Antibody variants against urease subunit gamma

The target is the gamma subunit of urease from Ureaplasma parvum serovar 3. Its binding site spans helices, neighboring beta strands and a connecting loop.

Target sequence: MNLSLREVQKLLITVAADVARRRLARGLKLNYSEAVALITDHVMEGARDGKLVADLMQSAREVLRVDQVMEGVDTMVSIIQVEVTFPDGTKLVSVHDPIYK

Starting antibody Fv: VH: QVQLVESGGGVVRPGRSLRLSCAASGFIFSQQDYNWVRQAPGKGLEWVAYIDNLGDDIYYRDSVKGRFTISRDDSKNTLYLQMNSLRTEDTAVYYCARNQSYSFSITYRLILMDVWGLGTTVTVSS VL: DIVMTQSPLSLSVTPGEPASISCRSSQSVVNKFGQSVLDWYLQKPGHSPQLLIYLASYRFSGVPDRFSGSGSGTEYTLKISRVEAEDVGVYYCMQSLEWPLTFGQGTKLEIK

The two are predicted to dock like this:
Amino acid sequence: MNLSLREVQKLLITVAADVARRRLARGLKLNYSEAVALITDHVMEGARDGKLVADLMQSAREVLRVDQVMEGVDTMVSIIQVEVTFPDGTKLVSVHDPIYK
Amino acid sequence: QVQLVESGGGVVRPGRSLRLSCAASGFIFSQQDYNWVRQAPGKGLEWVAYIDNLGDDIYYRDSVKGRFTISRDDSKNTLYLQMNSLRTEDTAVYYCARNQSYSFSITYRLILMDVWGLGTTVTVSS
Amino acid sequence: DIVMTQSPLSLSVTPGEPASISCRSSQSVVNKFGQSVLDWYLQKPGHSPQLLIYLASYRFSGVPDRFSGSGSGTEYTLKISRVEAEDVGVYYCMQSLEWPLTFGQGTKLEIK
């Protein structure tokens, strides 16, 4: 199976996000990679659903609270930027302060 | 608490070598990108080198290419700057800095240096 | 290399008064998505630098709202609406659109 670098990265995000969801359901706190993957996956799936950049920028900030991540994870990322191709072009969805209180 | 601590500075003659270390604590070292930034006495900030979280993307300012090597040891939570063939113009305080952004993009990366060490002084003089 | 030029290089301000620092780049620091990749750092006396503003206009966490950034293309401004004693230090703009990353010369802010 020959995958482009982008396709490999998307699979890694999807798998990490699925693991993150299962761990949250078990009451576990997420590590850095899981938190970032879950928020990134939210943006990519929202774009596939036809949601607007502005809506995704706001809704992605509602995905994870500080108490759902391991200690210090919220301090490791101030912005998540996701490059997504929409029907009208490739855009960058910027999620400021992505892990909320 | 999140912390970066530089060490390995000193006084050396031109043409000699030094290795700087930057020890990290309070966060997951292996998941971050790092920069070295220097500041000559009485002067402004000058970016020196960058290494990404995988060690795959490495960049240097032109004046240090071929002489300086940035590296990381994730098992020791430590960033390194190997400085060879030192010159008097390399005299500065050297800071390590953590990048605080994530970009899911093949072509784009944002650099935000949120946590800086206290610096270690390198003096190159005859 | 993108050259960053700050003005003024030194600024003396009465406490409570506004301050404004300009940064000009030798070429556009706007990325292909329309974002200005221009950041502001403060180095207080005896300290390492700290991030204030990123992407021209976003305040970093914990930065007071008296700090604001604006600009586009090649012209950028950092404003402090009411200068306080703790704002003393050297302010640097930096671009990270292209390698090498480059800083302005710095603007020293002092209190009268």

All structures and outcomes here are computed predictions, and none has been tested experimentally. Antibody residues carry H: for the heavy chain or L: for the light chain, while target residues have no prefix. Numbering is sequential along each chain. Each design is compared with the parent sequence, meaning the best one so far.

L:F33, in CDR-L1, rests against target residues E83, T90, K91 and L92. Is L:F33Y good or bad for binding?

Neither, by prediction, so the parent sequence stays. Tyrosine keeps most of the packing and hydrogen bonds to E83, while CDR-H3 loses some contact with R6 and K10. Either aromatic ring seems to suit this strand surface.

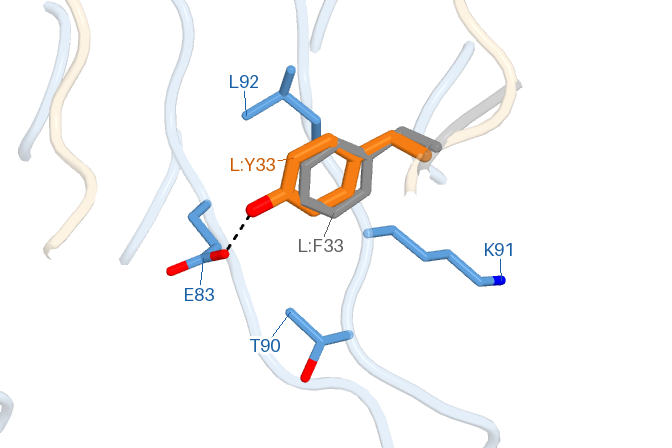
L:F33Y beside E83, T90, K91 and L92, with the old side chain gray, the new one orange and target residues blue. Dashes in these pictures mark polar contacts in a single prediction; the description keeps to bonds found in a majority of the models.

In CDR-H1, H:Q31 touches Y32 and hydrogen bonds to S33. Does H:Q31D affect how the antibody binds?

It doesn't appear to in the model, and the mutation is set aside. Aspartate lies against Y32 and M76 but lacks the bond to S33, so the gain and loss may cancel.

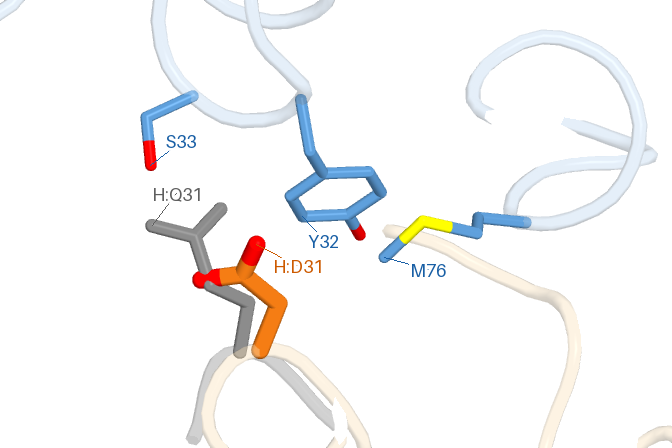
H:Q31D with target residues Y32, S33 and M76.

L:F60, in CDR-L2, only grazes S78. Is L:F60Q an improvement or a regression over the parent sequence?

A slight predicted regression, so phenylalanine stays. Glutamine grazes S78 too, and the local contacts explain little. Elsewhere, H:F27 loses M76, H:Q31 its bond to S33 and H:F104 its contact with R6, which suggests an indirect effect.

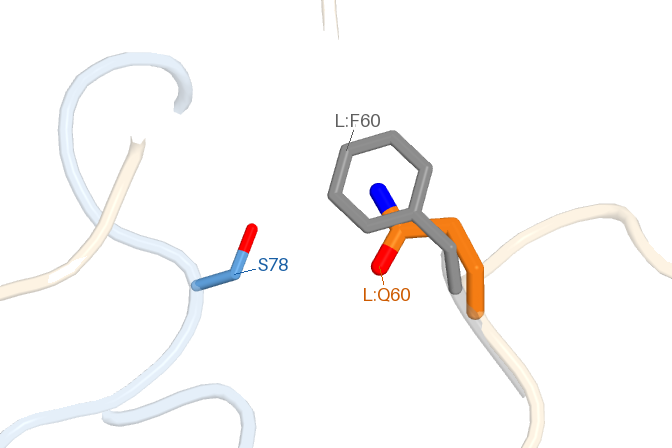
L:F60Q near target residue S78.

H:Q32, in CDR-H1, lies against M76 and hydrogen bonds to its backbone. Does H:Q32L hurt binding?

No, it is predicted to help, and this design becomes the parent sequence. Leucine gives up the hydrogen bond but touches both Y32 and M76. An aromatic ring and a methionine offer a largely nonpolar surface, which probably suits leucine better than a polar amide.

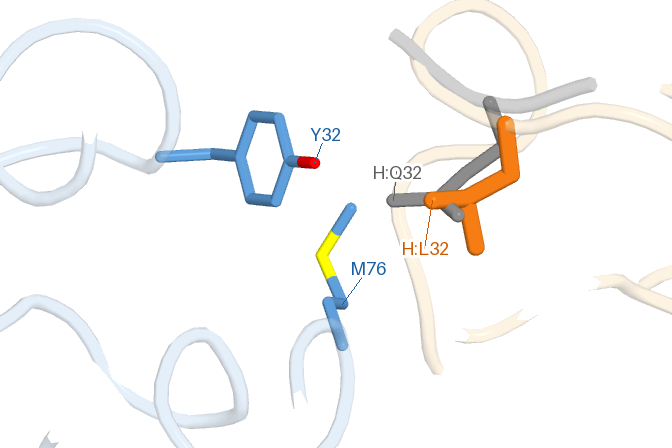
H:Q32L with target residues Y32 and M76.

H:S105, in CDR-H3, contacts E83 and hydrogen bonds to it. Is H:S105D good or bad for binding?

Neither, as modelled, and serine is retained. Aspartate forms a salt bridge with R6 but also puts its negative charge near E83. The repulsion plausibly offsets the attraction.

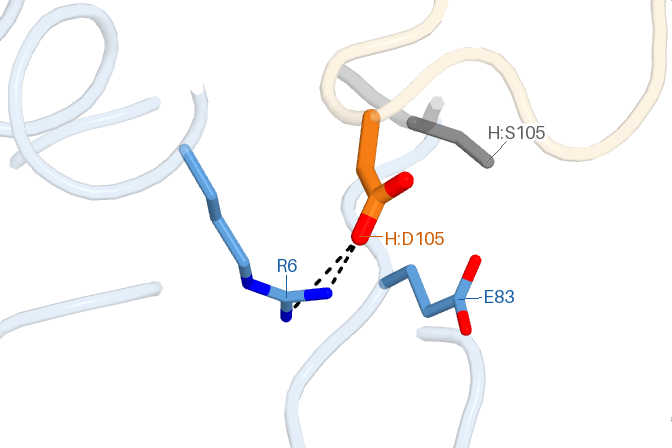
H:S105D with target residues R6 and E83.

H:F104, in CDR-H3, nestles among R6, Q9, K10, I13, T40, M44 and V82, while its backbone pairs with Q81 and E83. Does H:F104I affect binding?

It seems to: predicted binding weakens, and the mutation is dropped. The backbone hydrogen bonds survive, but the side-chain packing is lost. Although hydrophobic, isoleucine branches right next to the backbone, a shape that may keep it from settling into this pocket.

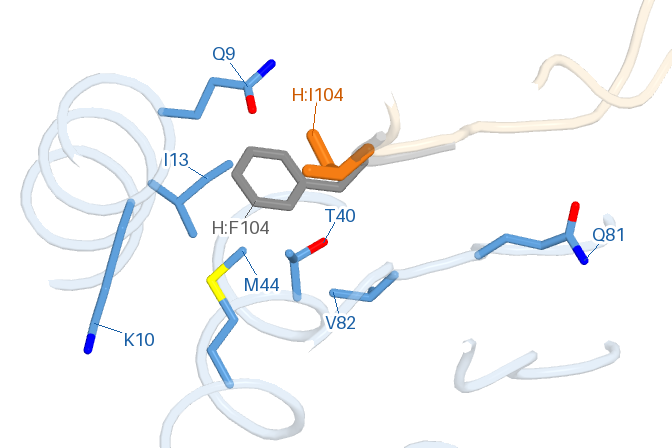
H:F104I with target residues Q9, K10, I13, T40, M44, Q81 and V82.

Nearby, H:Y102 leans on V36 and I80 and makes backbone hydrogen bonds with I79 and Q81. Is H:Y102A an improvement or a regression?

A regression in predicted binding, so tyrosine stays. Alanine preserves the backbone pairing and the V36 contact but no longer reaches I80. The ring probably fills space between helix and strand that a methyl group leaves empty.

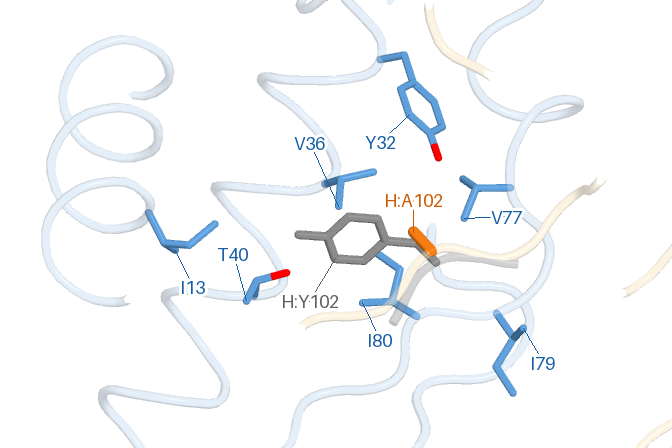
H:Y102A with target residues including V36, I79 and I80.

L:Y58, in CDR-L2, sits against the target's histidine H96. Does L:Y58H hurt binding?

Probably, though the prediction leaves some doubt, and the parent sequence is kept. The new histidine still touches H96, so the contacts do not explain the difference. Its smaller ring may cover that residue less well.

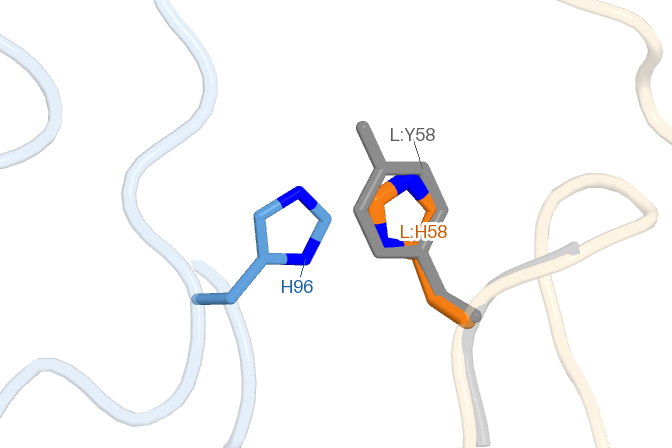
L:Y58H beside target residue H96.

H:Q100, in CDR-H3, runs along M76, V77 and S78. Its side chain hydrogen bonds to the T75 backbone, and its own backbone bonds to S78. Is H:Q100L good or bad for binding?

Neither good nor bad in the prediction, and it is not carried forward. Leucine keeps the packing and the backbone bonds but loses the bond to T75. That bond therefore seems to give glutamine little net advantage.

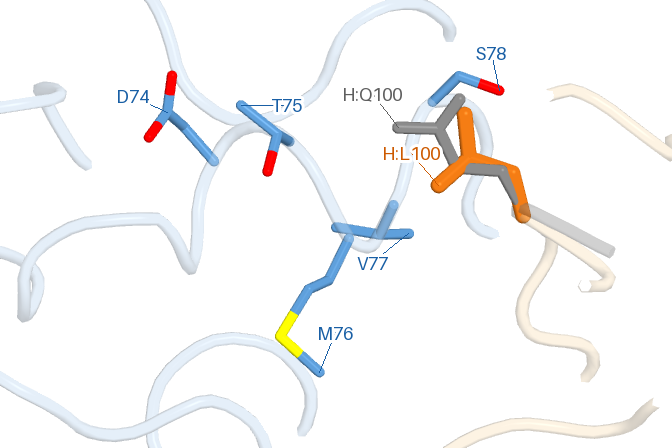
H:Q100L with target residues D74, T75, M76, V77 and S78.

H:F104 occupies the pocket lined by I13, T40, M44 and V82, with R6, Q9 and K10 alongside. Does H:F104E change how well the antibody binds?

It doesn't appear to: computed binding is about the same, and phenylalanine remains. Glutamate keeps the backbone pairing, touches I13, T40, M44 and V82, and forms a salt bridge with R6. Its unbranched stem may fit where isoleucine does not, with R6 compensating for the charge.

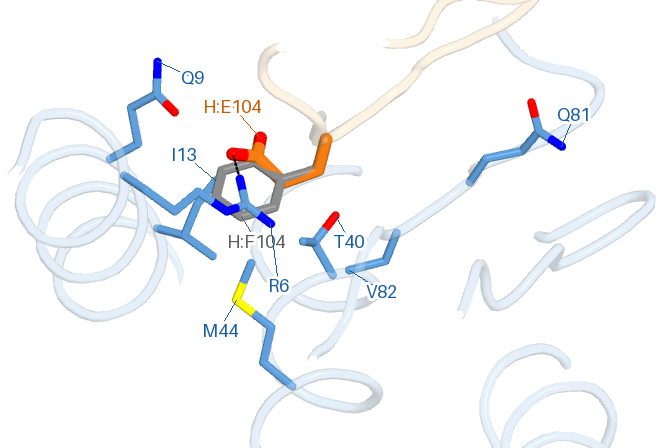
H:F104E with target residues including R6, I13, T40, M44 and V82.

The ring of L:F33 covers E83, T90, K91 and L92. Is L:F33E an improvement or a regression over the parent sequence?

A predicted regression, and it is discarded. Glutamate still touches K91 and L92 and adds a hydrogen bond to the L92 backbone, but loses E83 and T90. Since tyrosine is tolerated, the likely cost is the missing ring, perhaps compounded by a negative charge near E83.

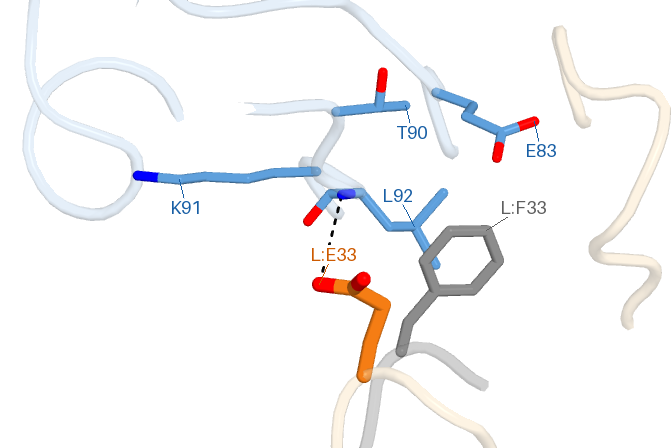
L:F33E with target residues E83, T90, K91 and L92.

H:F104 both reaches the helices around I13 and pairs with the strand at Q81 and E83. Does H:F104L hurt binding?

No, predicted binding is essentially unchanged, and the parent sequence stands. Leucine touches only I13 and V36 and loses the backbone pairing, while the antibody shifts so that H:I28 meets N31, M70 and V73. These new contacts may compensate, so the result is weak evidence that leucine can do the ring's job.

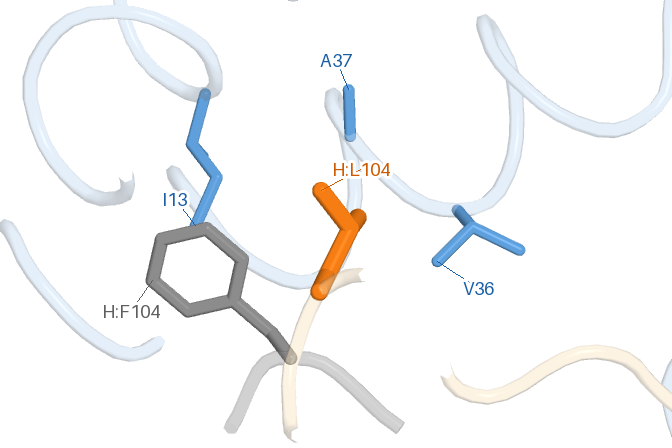
H:F104L with target residues I13, V36 and A37, the parent antibody overlaid on the new pose.

L:Q35, in CDR-L1, hydrogen bonds to Q81 and S94. Is L:Q35H good or bad for binding?

Neither, according to the model, so glutamine stays. Histidine exchanges those bonds for packing against L92, apparently a roughly even trade.

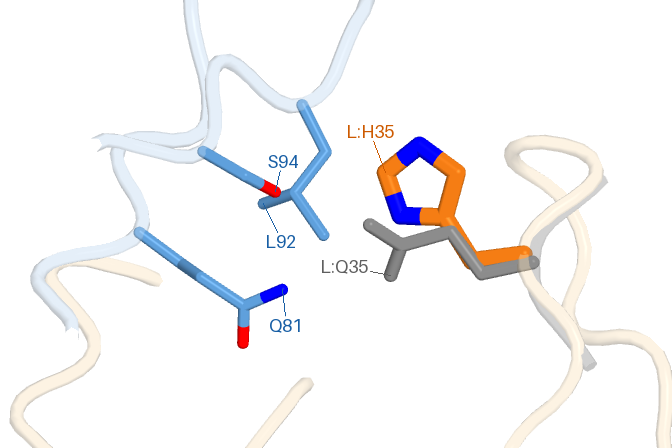
L:Q35H with target residues Q81, L92 and S94.

With H:L32 now beside it, H:Q31 touches Y32 and M76 and has no bond to S33. Does H:Q31D affect binding in this setting?

It seems to: predicted binding improves slightly, and the mutation joins H:Q32L in the parent sequence. Aspartate touches the same residues, so the contacts do not explain the gain. It may fare better than before because there is no longer an S33 bond to lose.

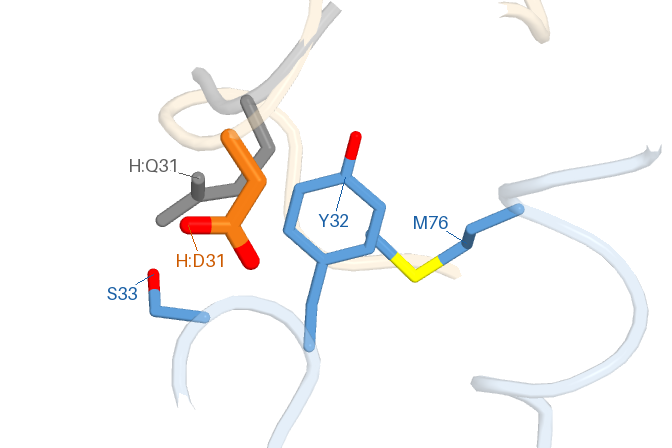
H:Q31D with Y32, S33 and M76 of the target.

H:Q100 now lies along T75, M76, V77 and S78, with its side chain bonded to the T75 backbone. Is H:Q100S an improvement or a regression?

A large predicted improvement, and this design becomes the parent sequence. Serine gives up the packing and the T75 bond, keeps the backbone pairing with S78, and hydrogen bonds to S78 through its hydroxyl. Glutamine also bonds to S78 in some earlier designs, so that bond alone is an unlikely explanation. A short polar side chain may let CDR-H3 sit more comfortably against the target loop than glutamine or leucine does.

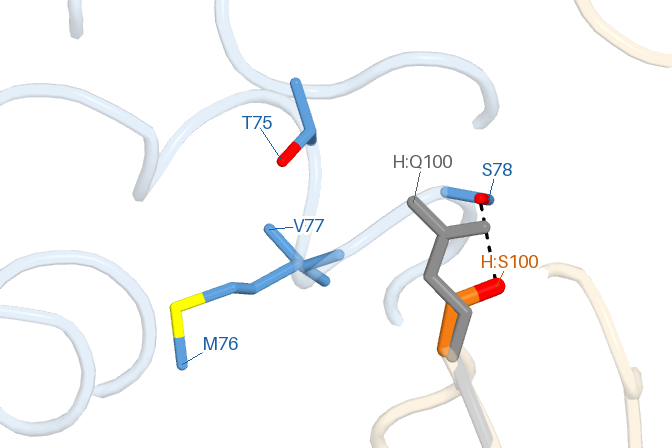
H:Q100S with target residues T75, M76, V77 and S78.

H:S100 holds S78 through both its backbone and its side chain. Does H:S100D hurt binding?

No, modelled binding is essentially unchanged, and serine is kept. Aspartate makes the same kinds of bonds to S78, which supports the idea that this position prefers a short hydrogen-bonding side chain.

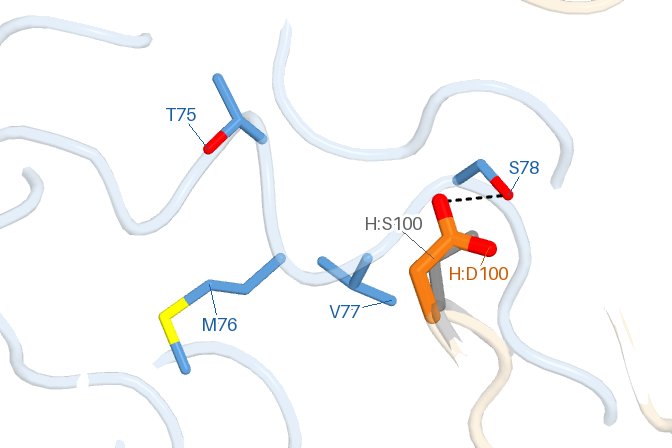
H:S100D with target residues T75, M76, V77 and S78.

The best design overall is H:Q31D/H:Q32L/H:Q100S. It is predicted to bind far better than the starting antibody, and its interface is modelled with confidence.

Its sequence: VH: QVQLVESGGGVVRPGRSLRLSCAASGFIFSDLDYNWVRQAPGKGLEWVAYIDNLGDDIYYRDSVKGRFTISRDDSKNTLYLQMNSLRTEDTAVYYCARNSSYSFSITYRLILMDVWGLGTTVTVSS VL: DIVMTQSPLSLSVTPGEPASISCRSSQSVVNKFGQSVLDWYLQKPGHSPQLLIYLASYRFSGVPDRFSGSGSGTEYTLKISRVEAEDVGVYYCMQSLEWPLTFGQGTKLEIK

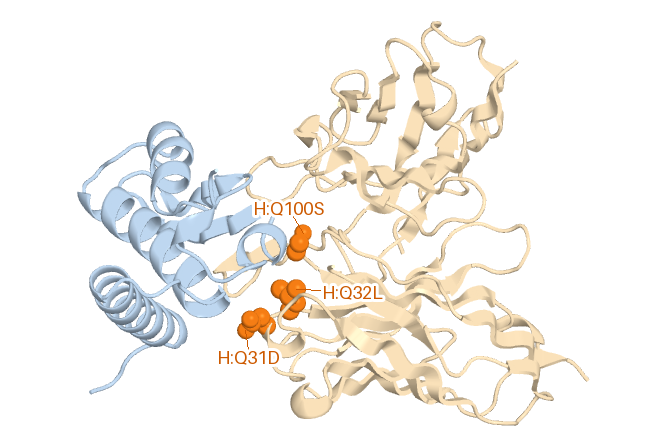
The whole final complex, with the target pale blue, the antibody pale orange and the side chains of H:Q31D/H:Q32L/H:Q100S as orange spheres.

The predictions favor a binder whose CDR-H3 backbone pairs with the target from S78 to E83. Along that stretch they favor a short polar residue, serine or aspartate, at H:100 and the ring of H:Y102 against V36 and I80. Phenylalanine suits the pocket at H:104, although glutamate with a salt bridge to R6 performs on par, as does leucine in a shifted pose.

Against target Y32 and M76, they favor nonpolar leucine at H:32, with a slight benefit from aspartate at H:31 once that leucine is present. On the light chain they favor an aromatic ring at L:33, probably tyrosine at L:58 and, slightly, phenylalanine at L:60, while L:35 accepts glutamine or histidine.

The choices to avoid are a longer or bulkier side chain at H:100, alanine at H:102, beta-branched isoleucine at H:104 and glutamate at L:33. On this target, an added hydrogen bond or salt bridge does not by itself improve predicted binding, and the fit of the side chain appears to matter more.